The binder covers a stretch of target surface where several helices meet strands of a beta sheet, with aromatic side chains in the middle and polar, histidine-rich loops nearby. The target is the staphylobilin-producing heme oxygenase from Scopulibacillus, and the binder is an 88-residue helical miniprotein. All structures and outcomes here come from computation, and none has been measured in an experiment.

Target sequence: MYVVVNTITTEDPEKIAERFRMSAPQLKECNGFVNMELWKADNKIEAISRWETKEDFEAYVNSDMFHQHHSHSRKAEKQTSQTQNSQASYYEGEVIA

Starting binder: QTLLETIREIGREFPAEPAQRLAARALEAEEDELGELLREIERAVEENRARLSPRVRRLLERLIARARRERDPFQVGMIFLEIAAYAQ

A model of the two together, with the target as the first chain:
Amino acid sequence: MYVVVNTITTEDPEKIAERFRMSAPQLKECNGFVNMELWKADNKIEAISRWETKEDFEAYVNSDMFHQHHSHSRKAEKQTSQTQNSQASYYEGEVIA
Amino acid sequence: QTLLETIREIGREFPAEPAQRLAARALEAEEDELGELLREIERAVEENRARLSPRVRRLLERLIARARRERDPFQVGMIFLEIAAYAQ
Repeated sequence: MYVVVNTITTEDPEKIAERFRMSAPQLKECNGFVNMELWKADNKIEAISRWETKEDFEAYVNSDMFHQHHSHSRKAEKQTSQTQNSQASYYEGEVIA
Repeated sequence: QTLLETIREIGREFPAEPAQRLAARALEAEEDELGELLREIERAVEENRARLSPRVRRLLERLIARARRERDPFQVGMIFLEIAAYAQ
């Protein structure tokens, strides 16, 4: 299993979480997509996506599904968000329990 | 050339910290902030001009043109998040 973790430091985690939720229907249609979780903290979102293979994730990045979205929602509240140390990380994952 | 190959090629030259900052900015941007977002990206490219090869500058110009056409700041953010991952 290939795991992609997007760590996003933000003063408005709910805004970022909503953006990921809006993408979820398209993700579910990607070959090899297993699931996505959103872990929310006071100033951070971890968006964890799981793929059967690395190649499945790479195909997604190159696909029309990656191009799509999004942006129905404009219900943003605050604007003074700054992100630092936001990054993507990659893992080989295994469910052991 | 695929989008992922473009991302990786840019990441070899583009500095990680500016890419993380641009990703953060873009992930929070609304569609009507796209013009400001693109100007911030253009400024970052210019500030790093000396370290960027002509080819990578052309790839960044193509990404900017694509972003202007598609009007999707969130996708721009995801692209720069990936660039930053390869820039480290």

Each variant makes one edit to the parent, meaning the best design so far, and is compared with it.

Consider A85T, which is predicted to worsen binding. In the binder's fifth helix, A85 rests against A88 and Y90 on a target strand. Threonine keeps both contacts and adds a hydrogen bond to the backbone of target A88, while farther away the binder's E28 loses its bond to target S81. The local contacts don't explain the decline, though a beta-branched residue may sit less comfortably in this helix than alanine does.

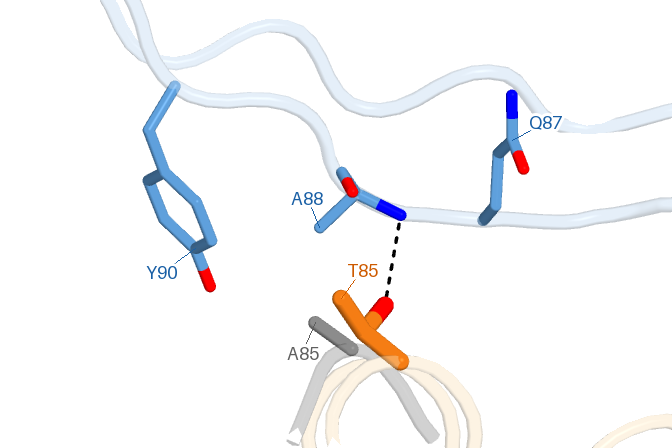
The A85T edit beside target Q87, A88 and Y90, with the old side chain in gray, the new one in orange and target residues in blue. The close-ups each come from a single predicted structure, whose polar contacts are dashed; the text counts only contacts that most of the models share.

In the F74D variant, the predicted association with the target is far weaker than in the parent. F74, also in the fifth helix, lies against R19 and F20 on a target helix. With aspartate there, no reliable bound arrangement emerges. A negative charge near an arginine might look attractive, but the site probably needs a broad nonpolar ring to cover F20 and the aliphatic part of R19.

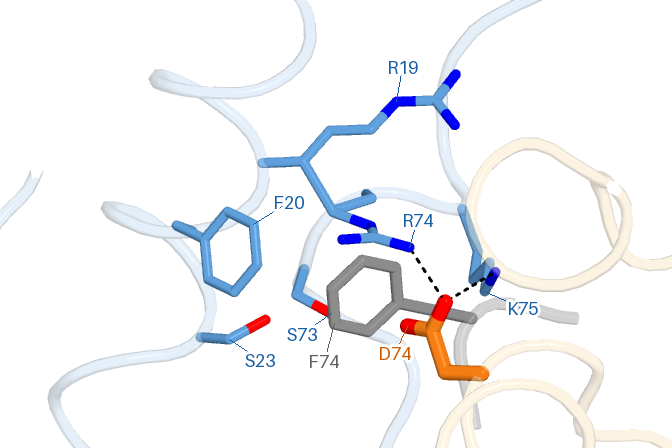
The F74D edit, with target R19, F20 and their surroundings.

For E28N, the computed change in binding is a large increase. In the binder's second helix, E28 hydrogen bonds to target T10 and S81, and its backbone bonds to target K15. Asparagine gives up S81, keeps the other two, nestles against T10 and adds a hydrogen bond to the backbone of target T9. Its short amide can donate as well as accept, which plausibly suits this strand edge better than a carboxylate.

Along the same helix, the binder's Q20 gains a backbone-to-backbone bond with target S86 and a contact with Q87, and the binder's A24 meets target N85. In exchange, the binder's A85 loses touch with target A88. This variant becomes the parent.

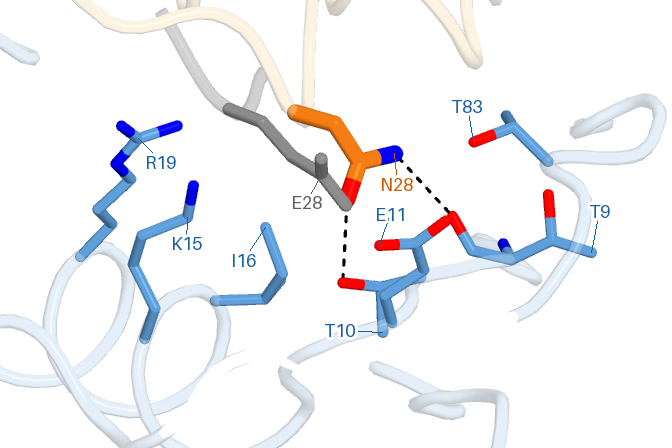
The E28N edit, with target T9, T10, K15 and neighboring residues.

With A24G, the modelled complex seems more tightly bound. A24, one turn before N28 in the binder, presses against N85 and S86 in a target loop. Glycine only grazes Q84 and S86, and the binder's E30 picks up a contact with target R74. Glycine usually costs helix stability, so my guess is that removing the methyl group lets the loop settle more comfortably. The edit is carried forward, and the parent now has both E28N and A24G.

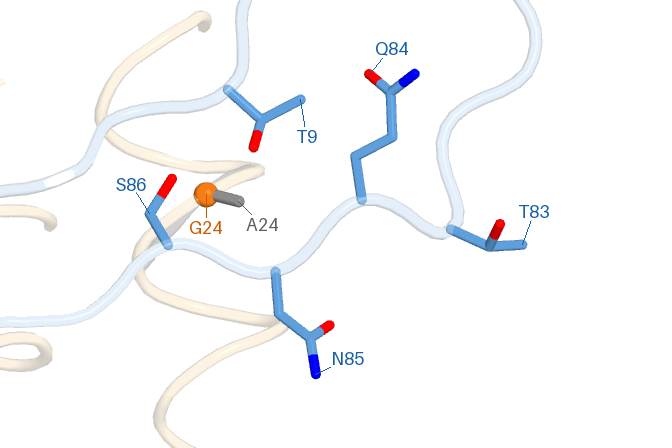
The A24G edit next to target Q84, N85 and S86.

Per the model, N28I probably impairs recognition of the target severely. Isoleucine retains the backbone bond to target K15 and leans on K15, I16 and Q82, but it cannot make asparagine's side-chain hydrogen bonds to T9 and T10. Elsewhere, the binder's E17 loses its bond to target N85, and its R8 comes near the like-charged target K54. Nonpolar contact appears to be a poor substitute for the polar pairing at this position.

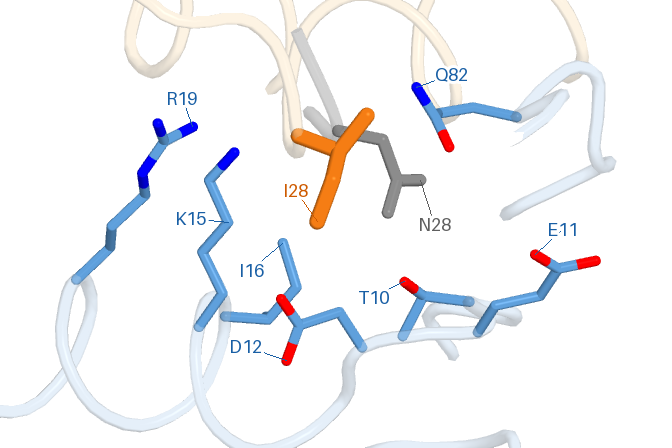
The N28I edit among target T10, K15, I16 and Q82.

As for D72N, the binder is predicted to bind about as well as before. D72 sits in the loop leading into the fifth helix and touches target H69. Asparagine makes a hydrogen bond to the H69 backbone instead. Neither the charge nor the new bond seems to matter much, perhaps because water competes for both partners in these loops. The parent keeps D72.

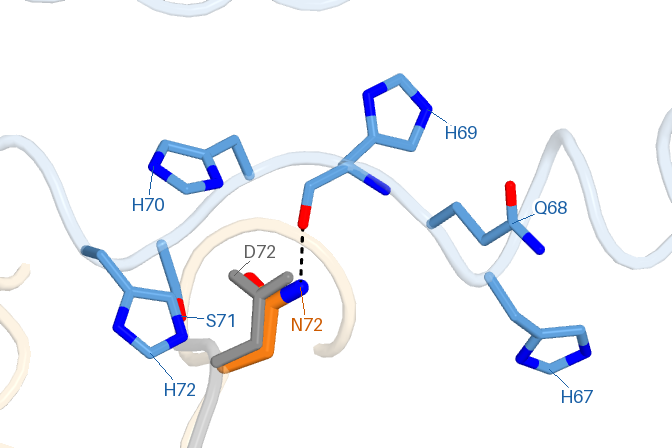
The D72N edit alongside the target segment from H67 to H72.

Consider Q75E, which tends to worsen binding in the calculations. Q75, in the binder's fifth helix, lies on target F66 and hydrogen bonds to its backbone. Glutamate shifts both its packing and its hydrogen bond to target H67. The two side chains are nearly the same shape, but glutamate has no amide hydrogen to offer a backbone carbonyl, so the likely cost is the lost hold on F66.

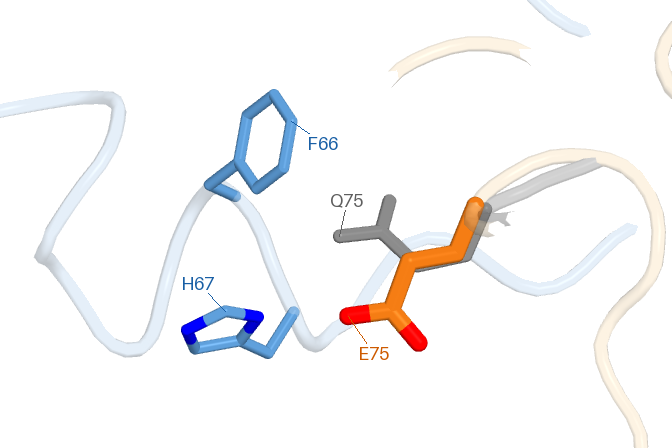
The Q75E edit with target F66 and H67.

In the D32E variant, the predicted interaction is about as strong as in the parent. D32, in the binder's third helix, only brushes target K75 and A76, and the longer glutamate finds no lasting partner. The contact between binder E30 and target R74 also disappears, which suggests that it is worth little by itself. The parent stays as it is.

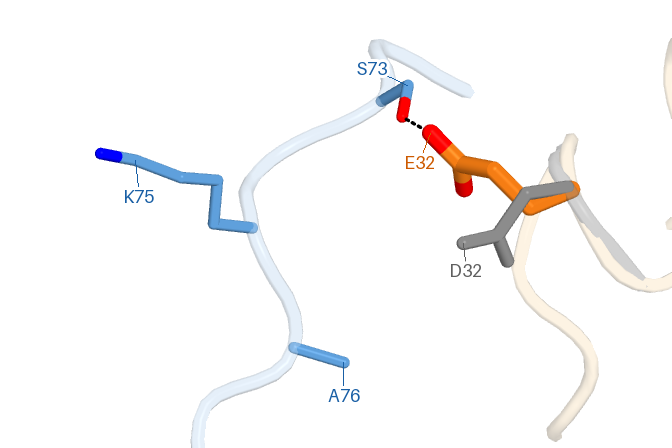
The D32E edit near target S73, K75 and A76.

R66I brings a decrease in computed binding. R66 reaches from the binder's fourth helix to hydrogen bond with target H67. Isoleucine is shorter, has no polar group and makes no consistent contact with the target. Binder E30 again leaves target R74, but the missing bond to H67 is the more likely cause.

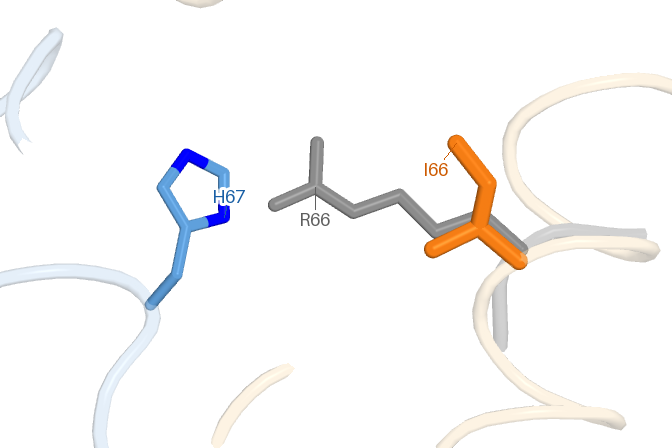
The R66I edit opposite target H67.

With L27G, the complex is expected to be much more loosely bound. L27, in the binder's second helix, sits against I8 on a target strand, and its backbone hydrogen bonds to target R19. The glycine variant cannot be placed on the target with any confidence. Glycine could in principle keep a backbone bond, so I suspect the loss of hydrophobic cover for I8, possibly compounded by a floppier helix with G24 already close by.

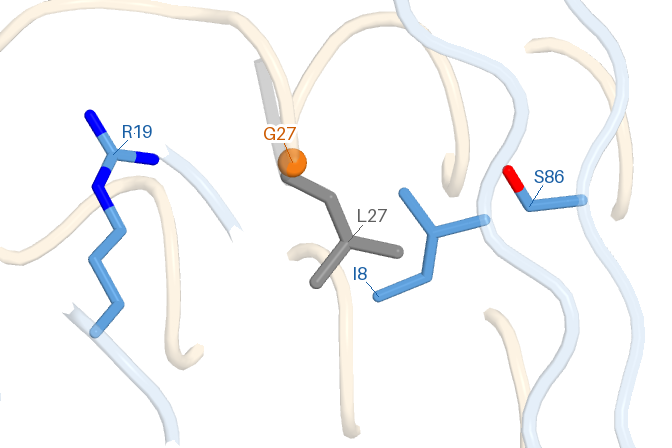
The L27G edit with target I8, R19 and S86.

According to the model, M78Y probably impairs recognition a great deal. From the binder's fifth helix, M78 touches both F20 and F66 of the target, while tyrosine touches only F66. A flexible methionine can adapt to the space between two rings, whereas a rigid, bulky tyrosine apparently cannot serve both.

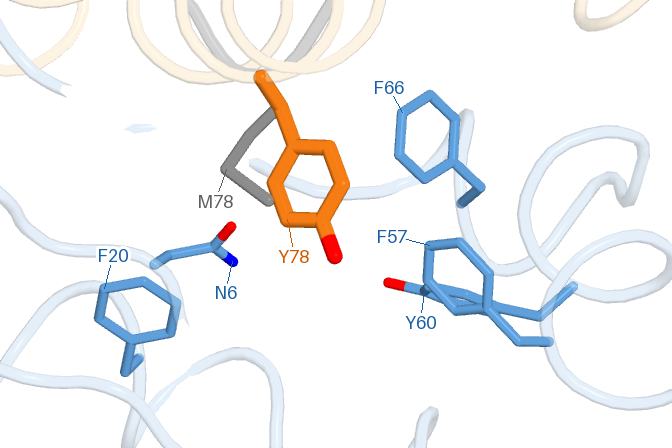
The M78Y edit among target N6, F20, F57, Y60 and F66.

As for Q75W, the binder ends up with poorer predicted binding. Tryptophan stays against target F66 and adds packing and a hydrogen bond with H67, but it loses glutamine's bond to the F66 backbone. Glutamate made the same exchange of hydrogen bonds and also fell short. That points to the backbone bond as the valuable feature, with extra surface failing to make up for it.

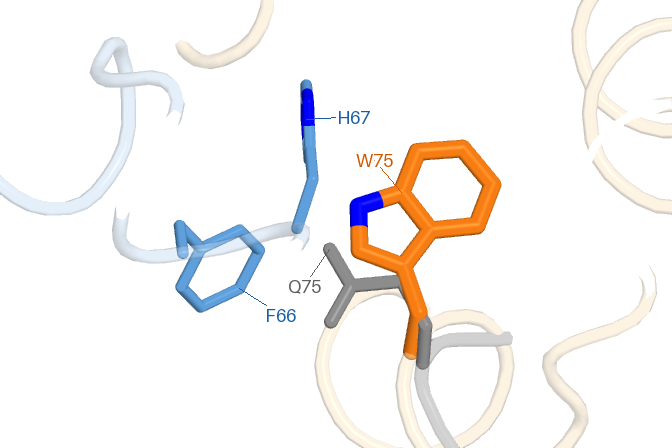
The Q75W edit beside target F66 and H67.

Consider L81V, which is expected to weaken binding. L81 extends from the binder's fifth helix to target N6, S86 and Q87. Valine loses all three and touches A88 instead. The binder's E17 also drops its bond to target N85, although its N28 gains a contact with target Q84. Valine is probably too short to fill the space that leucine occupies against the sheet.

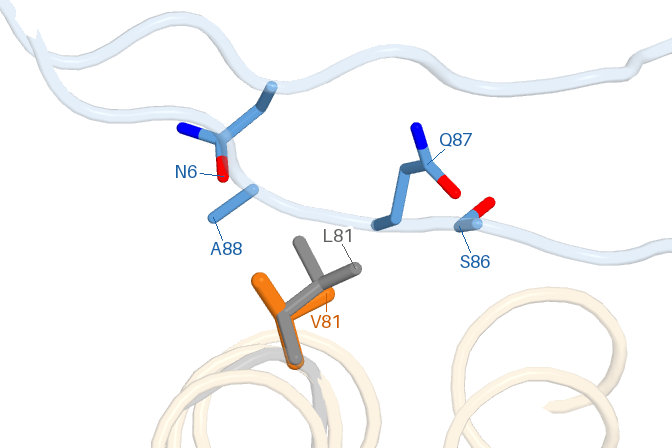
The L81V edit with target N6, S86, Q87 and A88.

In the N28E variant, the modelled hold on the target is far weaker than in the parent. This edit restores the starting residue while keeping G24. Glutamate bonds to target T10 and S81 and keeps the backbone bond to K15, but the bond to the T9 backbone is gone, as is the one from binder E17 to target N85. Of the three residues tried here, only asparagine engages T9, which supports the idea that its amide is what this site rewards.

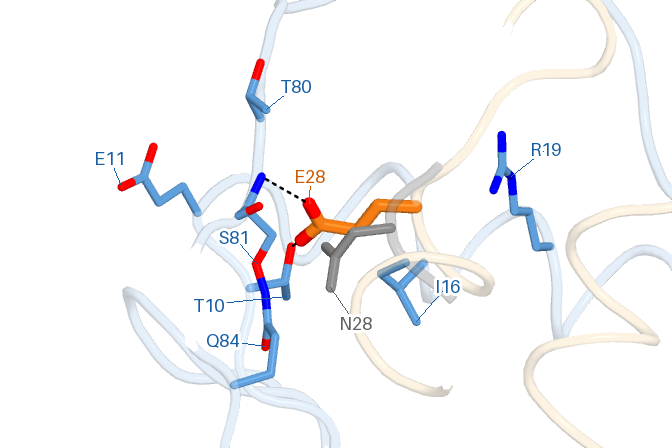
The N28E edit with target T10, S81 and nearby residues.

For L4F, the calculations give a large decrease in binding. L4, in the binder's first helix, lies against E58 and V61 on a target helix, and its backbone bonds to target N62. Phenylalanine preserves all of these, but the salt bridge from binder R8 to target E58 breaks. The larger ring may disturb that neighboring pair, although this may not account for the whole drop.

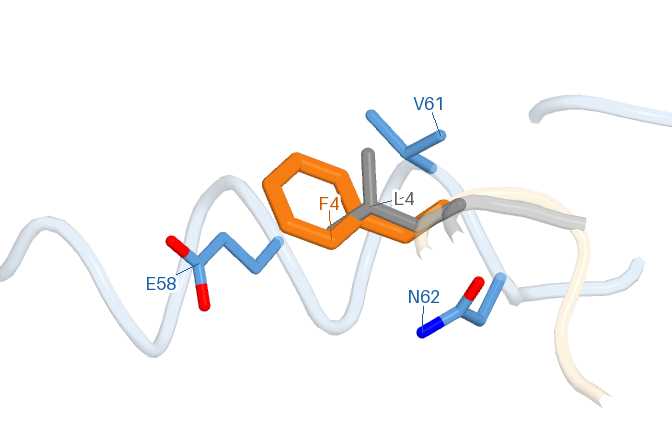
The L4F edit against target E58, V61 and N62.

With F74Y, the predicted complex seems more loosely bound. Tyrosine still covers target R19 and F20, and its hydroxyl gains no hydrogen bond to the target. The binder's M78 loses contact with target F20, while its L3 gains one with target H67. Together with the larger setback from aspartate, this suggests that the site wants a ring and prefers it entirely nonpolar.

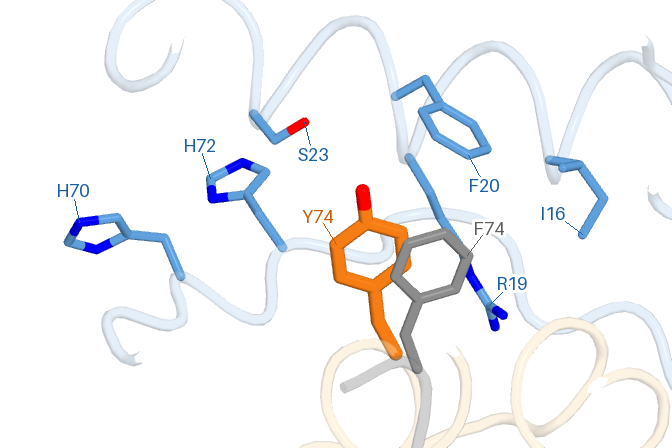
The F74Y edit with target R19, F20 and surrounding residues.

The best design overall carries E28N and A24G. It is predicted to bind far better than the starting binder, and its interface is modelled with confidence.

Final binder: QTLLETIREIGREFPAEPAQRLAGRALNAEEDELGELLREIERAVEENRARLSPRVRRLLERLIARARRERDPFQVGMIFLEIAAYAQ

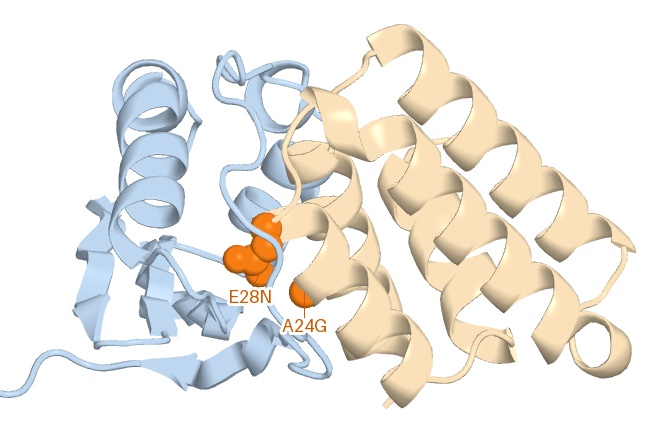
The whole final complex, with the target in pale blue, the binder in pale orange and the side chains that differ from the start as orange spheres.

For this target, the predictions favor a closely fitted hydrophobic core. On the binder, that means F74 over target R19 and F20, a flexible M78 touching target F20 and F66, and L27 against target I8. Leucine is also preferred at binder position 81, against the sheet, and at position 4, beside the salt bridge from binder R8 to target E58.

Around that core, the predictions favor well-placed polar groups on the binder: N28 for the target's T9 backbone and T10, Q75 for its F66 backbone, and R66 for its H67. Small side chains suit binder positions 24 and 85, with glycine at the first and alanine at the second, while positions 32 and 72 tolerate the conservative swaps tried.

The changes to avoid are adding polarity at 74, putting aromatic rings at 4, 75 or 78, shortening the leucines at 27 or 81, and replacing the amides at 28 or 75 with acids. Hydrogen bonds to the target's backbone at T9 and F66 appear worth protecting, but an extra bond or contact elsewhere does not by itself improve predicted binding.